# Minibinder edits against CymR

The target was the HTH-type transcriptional regulator CymR from unclassified Actinomycetota.

Target sequence: MKLSTRSRYGTRLIFELALKFGKGPIYLKDISKSGDISLKYLGQLIIPLRAAGIVKSSRGARGGYYLARNPKSIKLSEIINILEGPINIVGCIQKPDTCNKNKSCTARFFWKKVNDIFYKSLEDITMQDMLNRYNHLNS

Starting binder sequence: HKPPDERLADYFAKFVDFIENNKEQFTEKDLKQLVKAGKSLKDYLLDIMKDEEDKRKVRRAYKRLKKLV

Predicted complex (target, then binder):
Amino acid sequence: MKLSTRSRYGTRLIFELALKFGKGPIYLKDISKSGDISLKYLGQLIIPLRAAGIVKSSRGARGGYYLARNPKSIKLSEIINILEGPINIVGCIQKPDTCNKNKSCTARFFWKKVNDIFYKSLEDITMQDMLNRYNHLNS
Amino acid sequence: HKPPDERLADYFAKFVDFIENNKEQFTEKDLKQLVKAGKSLKDYLLDIMKDEEDKRKVRRAYKRLKKLV
Repeated sequence: MKLSTRSRYGTRLIFELALKFGKGPIYLKDISKSGDISLKYLGQLIIPLRAAGIVKSSRGARGGYYLARNPKSIKLSEIINILEGPINIVGCIQKPDTCNKNKSCTARFFWKKVNDIFYKSLEDITMQDMLNRYNHLNS
Repeated sequence: HKPPDERLADYFAKFVDFIENNKEQFTEKDLKQLVKAGKSLKDYLLDIMKDEEDKRKVRRAYKRLKKLV
């Protein structure tokens, strides 16, 4: 399992688009400035997010990007799954020689529980929750 | 509904609590992997969170996690 810089910057990218939801497309250059993310890296992040259907682009050479769905329908876990793949922190169960029979069921229980708690935090929060908190703090 | 930063901090503390309370069920290698996972989650949460008190809760919980190894 990894929550790499892809996840941090990908979440920033989606948050910047969410701030302007319903207000038209935004150029990557503007997102780069407001989100403090290199333009090159944004170009890499936008590809899988667009392919997954969470972000849309305007046609043409001067196009921008916008969210395809309302921020209230976008979970943090969804962004991470698109960018990192399924979250799995189970180590010993993936290597048969490192798990014995007596511990395989018990170890899997504790690792699964840890993984579920970890993932639950990301599944419970939407991008709209983040917007509402941002707007509250800046009002 | 609790604010999102409070919920994120609570989930992270629960993650650490569970590991701490069950540390005997994990090898030293497992605990090192859990600390690495906890660090990556901490860094992610601190990047997206705004509330400084909730950030401090996350940092304190991570310090508890690091002490397990």

All structures and binding effects below were computed, and none was tested experimentally.

1. Predicted affinity for the Q25V mutant stayed about the same. Glutamine and valine at this position in the binder's helix 1 both rested against target F110, so the contact apparently did not need the amide. The starting design remained the template, the best design so far.

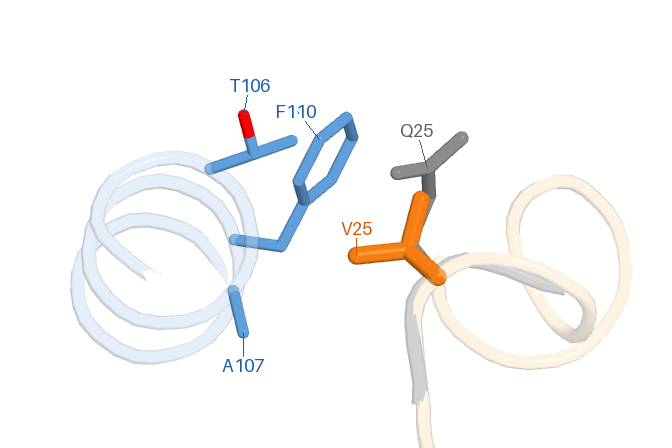
Q25V beside target T106, A107 and F110, with the old side chain gray, the new one orange and target residues blue. In every panel, a dashed line is a polar contact in that particular model; the text goes by what most predictions agree on, which may be fewer bonds.

2. The D30P mutant was predicted to bind the target worse and was dropped. Both residues lay against target W111, so the contacts did not explain the decline. Proline lacks a backbone NH and may have suited the binder's helix 2 poorly.

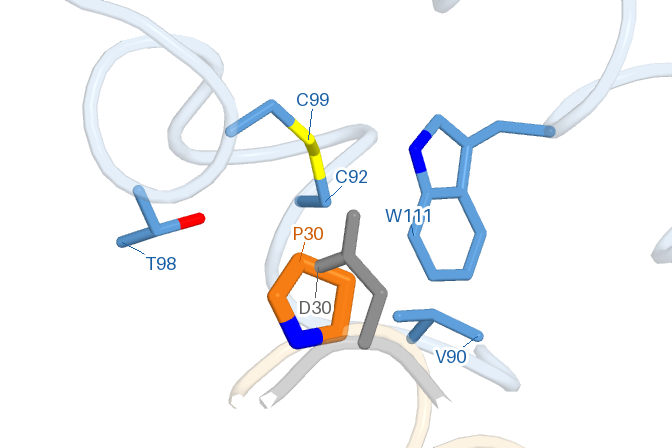
D30P with target W111 and nearby V90, C92, T98 and C99.

3. Introducing P4F raised predicted binding. Like the proline, this phenylalanine early in helix 1 touched target I125, D129, M130 and R133, but its larger ring probably covered the patch more fully. Binder P3 also gained contact with target R133 and binder A37 with target I89, while binder S40 left target L3. This mutant became the template.

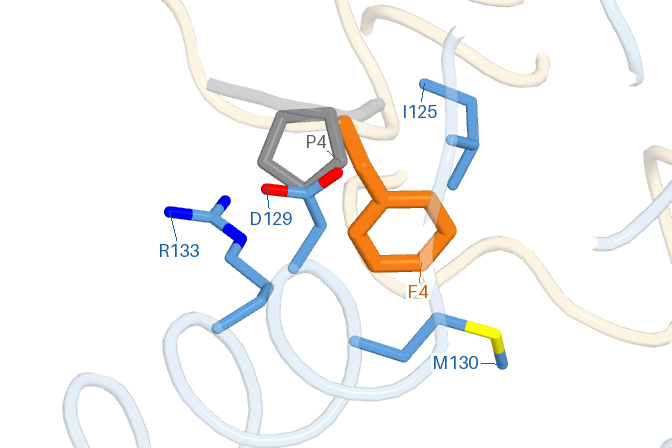
P4F among target I125, D129, M130 and R133.

4. The model suggested that T27S had little effect on recognition of the target. Neither residue made steady target contact from the loop between helices 1 and 2. A hydrogen bond from binder Y11 to target D124 appeared without an evident benefit, and the template was unchanged.

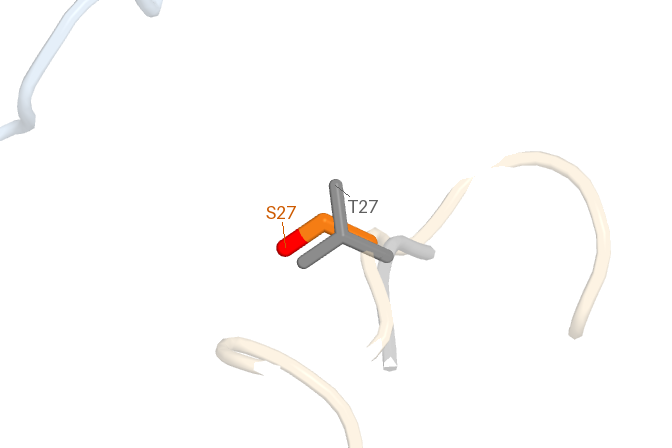
T27S, with no target residue near enough to be drawn.

5. When L41W was put into the binder, predicted affinity rose sharply. The leucine in helix 2 had reached only target F118, whereas tryptophan kept that contact and added target L3, I89 and I117. The broad indole ring probably filled hydrophobic space that leucine had left open. The template now carried both P4F and L41W.

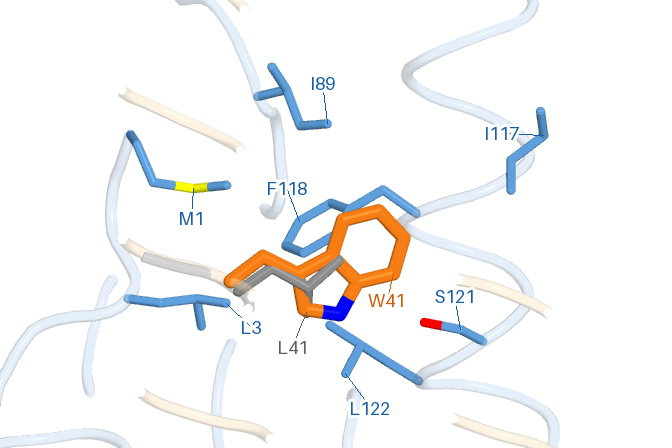
L41W surrounded by target residues including L3, I89, I117 and F118.

6. In the modelling, Y11L appeared to compromise binding severely. The tyrosine in helix 1 had lain along target K120, S121 and D124. Leucine kept S121 but otherwise turned to target I117, F118 and L122. Binder R7 lost its salt bridge to target D124, and binder L8 lost target S121. The new hydrophobic contacts apparently could not make up for these losses, and the edit was discarded.

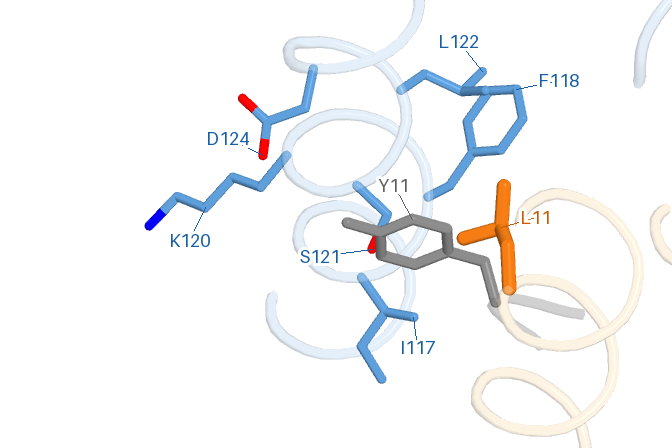
Y11L with target I117, F118, K120, S121, L122 and D124.

7. Predicted affinity for the A37S mutant was essentially unchanged. Both small side chains only grazed target M1 and I89 from helix 2, which probably left the added hydroxyl little to do. Binder W41 lost contact with target I89 at no clear cost. The template kept alanine.

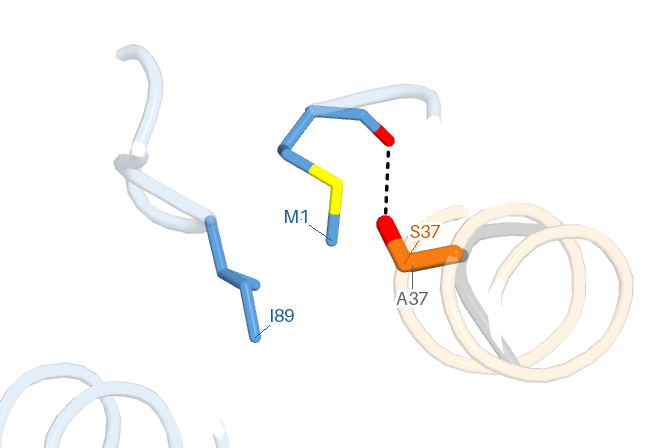
A37S near target M1 and I89.

8. The F15T mutant was expected to bind the target less well. The phenylalanine in helix 1 had sat against target I89 and V114, while threonine made only glancing contact with target V114 and I117. Binder K14 and W41 also lost target I117. A short, polar side chain probably left this hydrophobic patch underfilled, and F15 stayed.

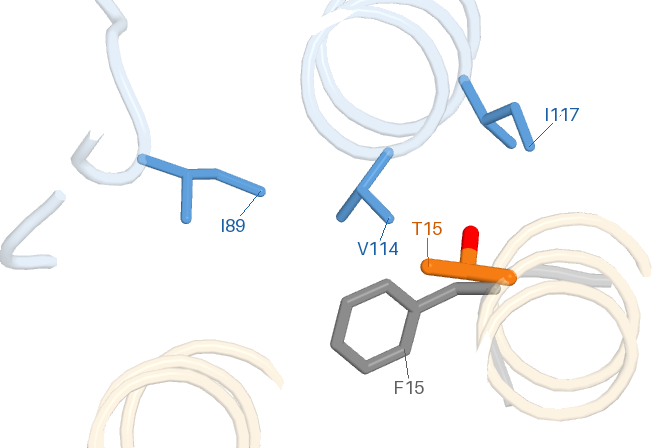
F15T facing target I89, V114 and I117.

9. Introducing Q25A left predicted binding intact. Even alanine still touched target F110. Together with the valine result, this suggested that binder position 25 depended little on side-chain length or polarity. The edit was not carried forward.

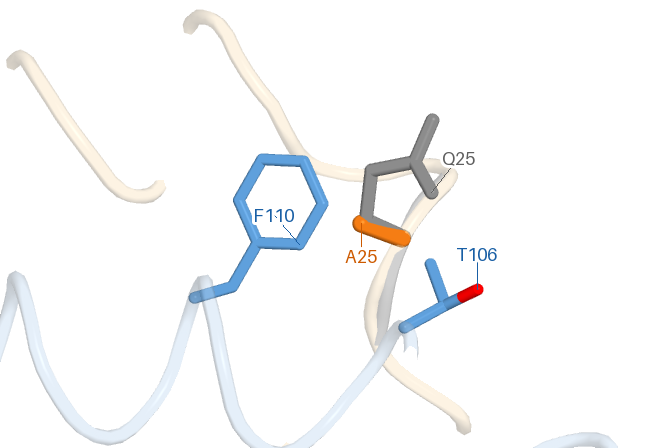
Q25A beside target T106 and F110.

10. The model suggested that Y11Q strongly hindered recognition of the target. Glutamine kept contact with target S121 but not with K120 or D124. Binder R7 lost its salt bridge to target D124 and its contact with target I125, and binder L8 again left target S121. A flexible amide seemed a poor substitute for the ring, so the template kept tyrosine.

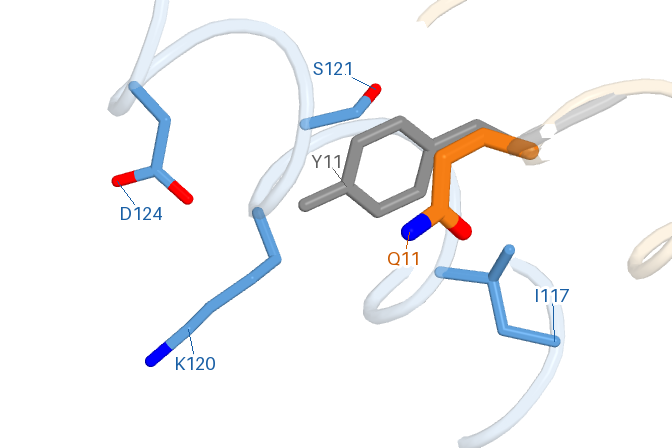
Y11Q with target I117, K120, S121 and D124.

11. With Y11N in the binder, predicted affinity fell steeply. Asparagine touched target S121 and hydrogen-bonded to its backbone, but did not reach target K120 or D124. Binder R7 again lost its salt bridge to target D124, and binder L8 and K14 lost target S121 and I117, respectively. The new hydrogen bond apparently did not compensate, and the edit was dropped.

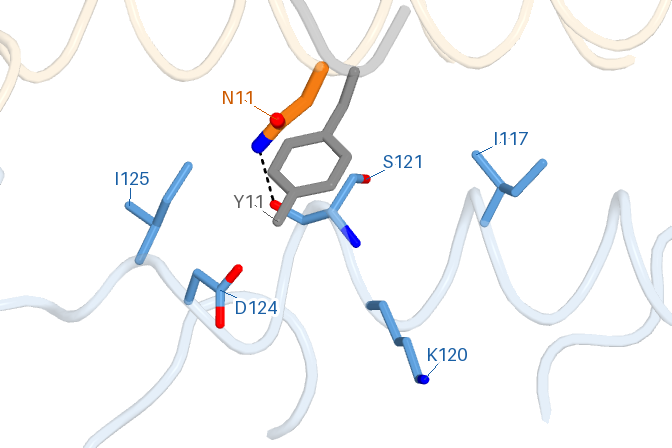
Y11N with target I117, K120, S121, D124 and I125.

12. In the calculations, F4Y appeared to be neutral. Tyrosine met the same target residues as phenylalanine: I125, D129, M130 and R133. The shared ring probably supplied the useful packing, with the hydroxyl merely tolerated. The template retained F4.

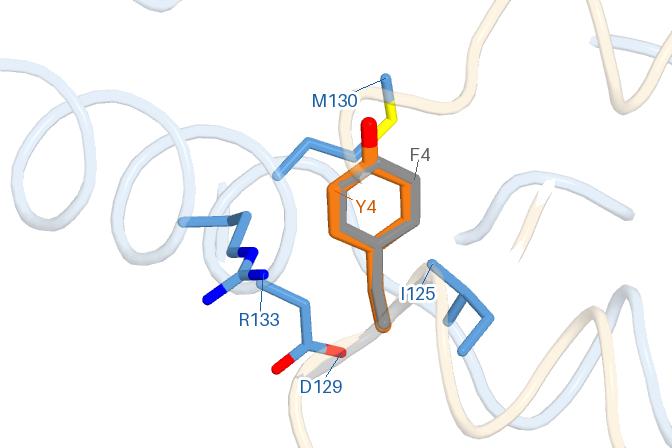
F4Y among target I125, D129, M130 and R133.

13. Predicted affinity for the Y11A mutant went down a long way, and the edit was rejected. Alanine only brushed target S121, although binder F15 picked up target M1 and F118. As with leucine, glutamine and asparagine, position 11 lost target K120 and D124, binder R7 lost its salt bridge to target D124, and binder L8 lost target S121. The pattern suggested that tyrosine both covered this surface and helped position its neighbors on helix 1.

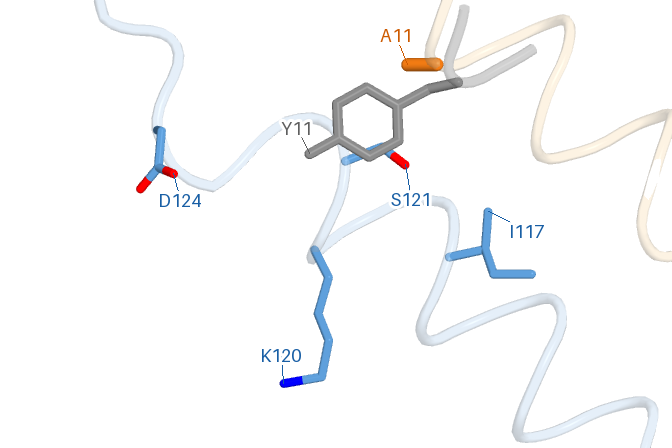
Y11A with target I117, K120, S121 and D124.

14. The F15Y mutant was predicted to bind the target about as well as the template, which stayed in place. Tyrosine kept target V114, and binder L34 gained contact with that residue too, while position 15 and binder W41 both lost target I89. Set beside the threonine result, this suggested that aromatic bulk against V114 mattered more than touching I89.

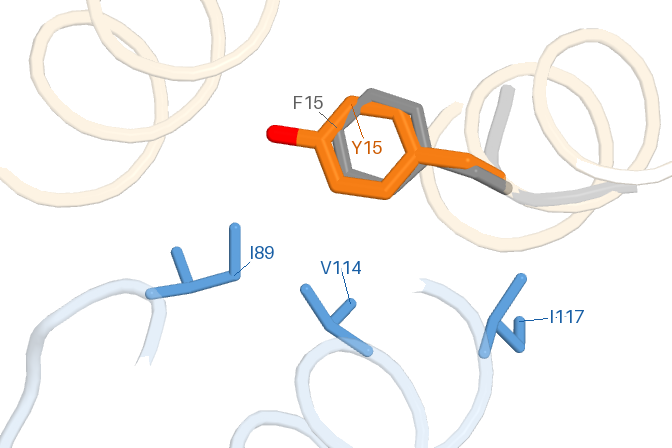
F15Y facing target I89, V114 and I117.

15. Introducing Y44V lowered predicted binding. From helix 2, tyrosine had contacted target L3, S7, R8, T11 and I80 and hydrogen-bonded to T11. Valine reached only L3 and R8, and binder W41 lost target L3, I89 and I117 while gaining S121. Lost packing, the missing hydrogen bond and valine's weak helix preference could all have contributed. Y44 was retained.

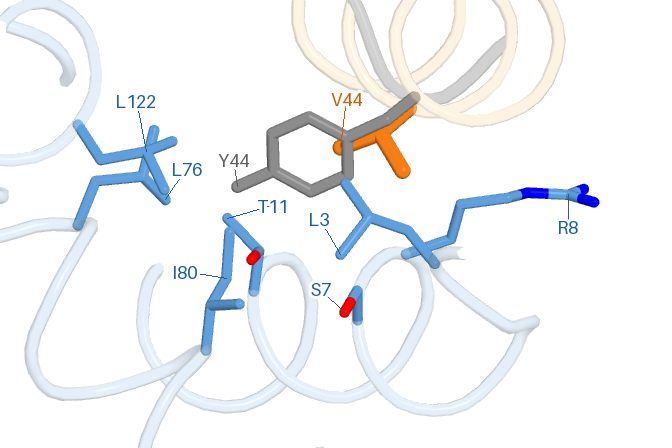
Y44V with target residues including L3, S7, R8, T11 and I80.

16. The model suggested that P3E hindered recognition of the target. The proline just before helix 1 had leaned on target R133. Glutamate only skimmed target R133 and H136 and formed no salt bridge, despite the arginine's opposite charge. Contacts shifted elsewhere too: binder I48 and K50 engaged target R133, while binder W41 lost target I89 and I117. Proline's rigidity may have helped seat this end of the binder, and P3 was kept.

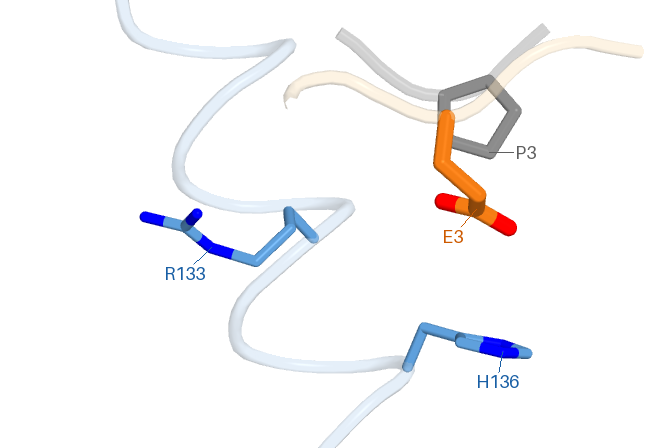
P3E near target R133 and H136.

17. When D43E was put into the binder, predicted affinity held. The aspartate in helix 2 had hardly reached target R8, whereas the longer glutamate formed a salt bridge with it. The cost of desolvating the charges and ordering the side chains may have offset the attraction. The edit was not adopted.

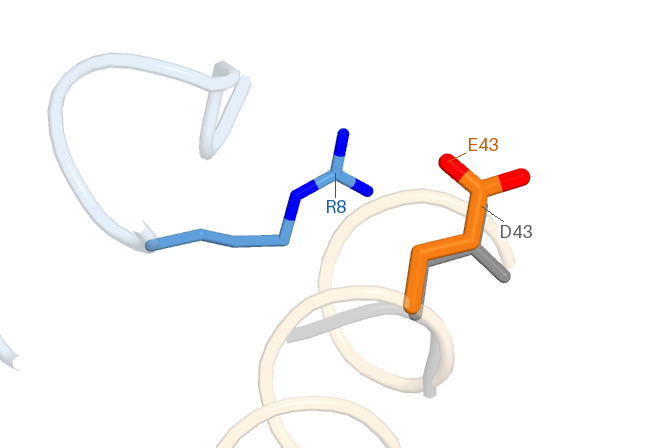
D43E beside target R8.

The best design overall was the mutant from trial 5, carrying P4F and L41W. It was predicted to bind far better than the starting design, and its interface was modelled with confidence.

Final binder sequence: HKPFDERLADYFAKFVDFIENNKEQFTEKDLKQLVKAGKSWKDYLLDIMKDEEDKRKVRRAYKRLKKLV

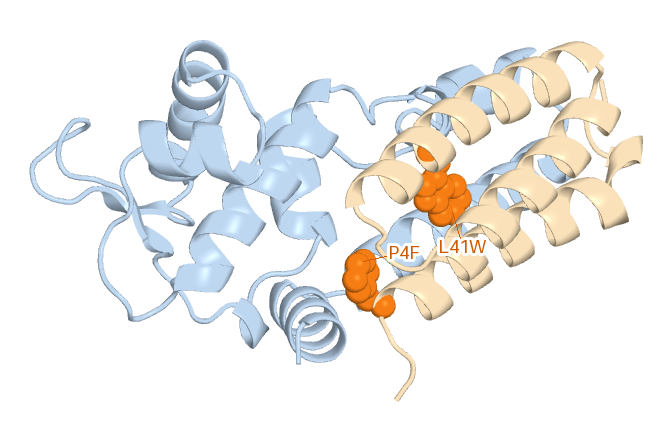
The final complex, with the target pale blue, the binder pale orange and the side chains changed by P4F and L41W as orange spheres.

Overall, the predictions favored aromatic side chains at binder positions 4, 11, 15, 41 and 44. The largest gain came from tryptophan at 41, spanning target L3, I89, I117 and F118. Phenylalanine or tyrosine suited position 4, over target I125, D129, M130 and R133, and position 15, against target V114. Tyrosine was preferred at 44, where it hydrogen-bonded to target T11. Position 11 was the most sensitive one tested, favoring tyrosine along target K120, S121 and D124, next to the salt bridges from binder R7 to target D124 and D129. Binder F18, F26 and L34 also covered the surface around target F110 and W111, though they were never varied.

The predictions argued against smaller, non-aromatic residues at binder positions 11, 15 and 44, proline at 30, and glutamate in place of proline at 3. The edits tried at 25, 27, 37 and 43 made little difference, even when one added a salt bridge. In these models, CymR mainly rewarded large rings that covered its surface and filled its hydrophobic patches.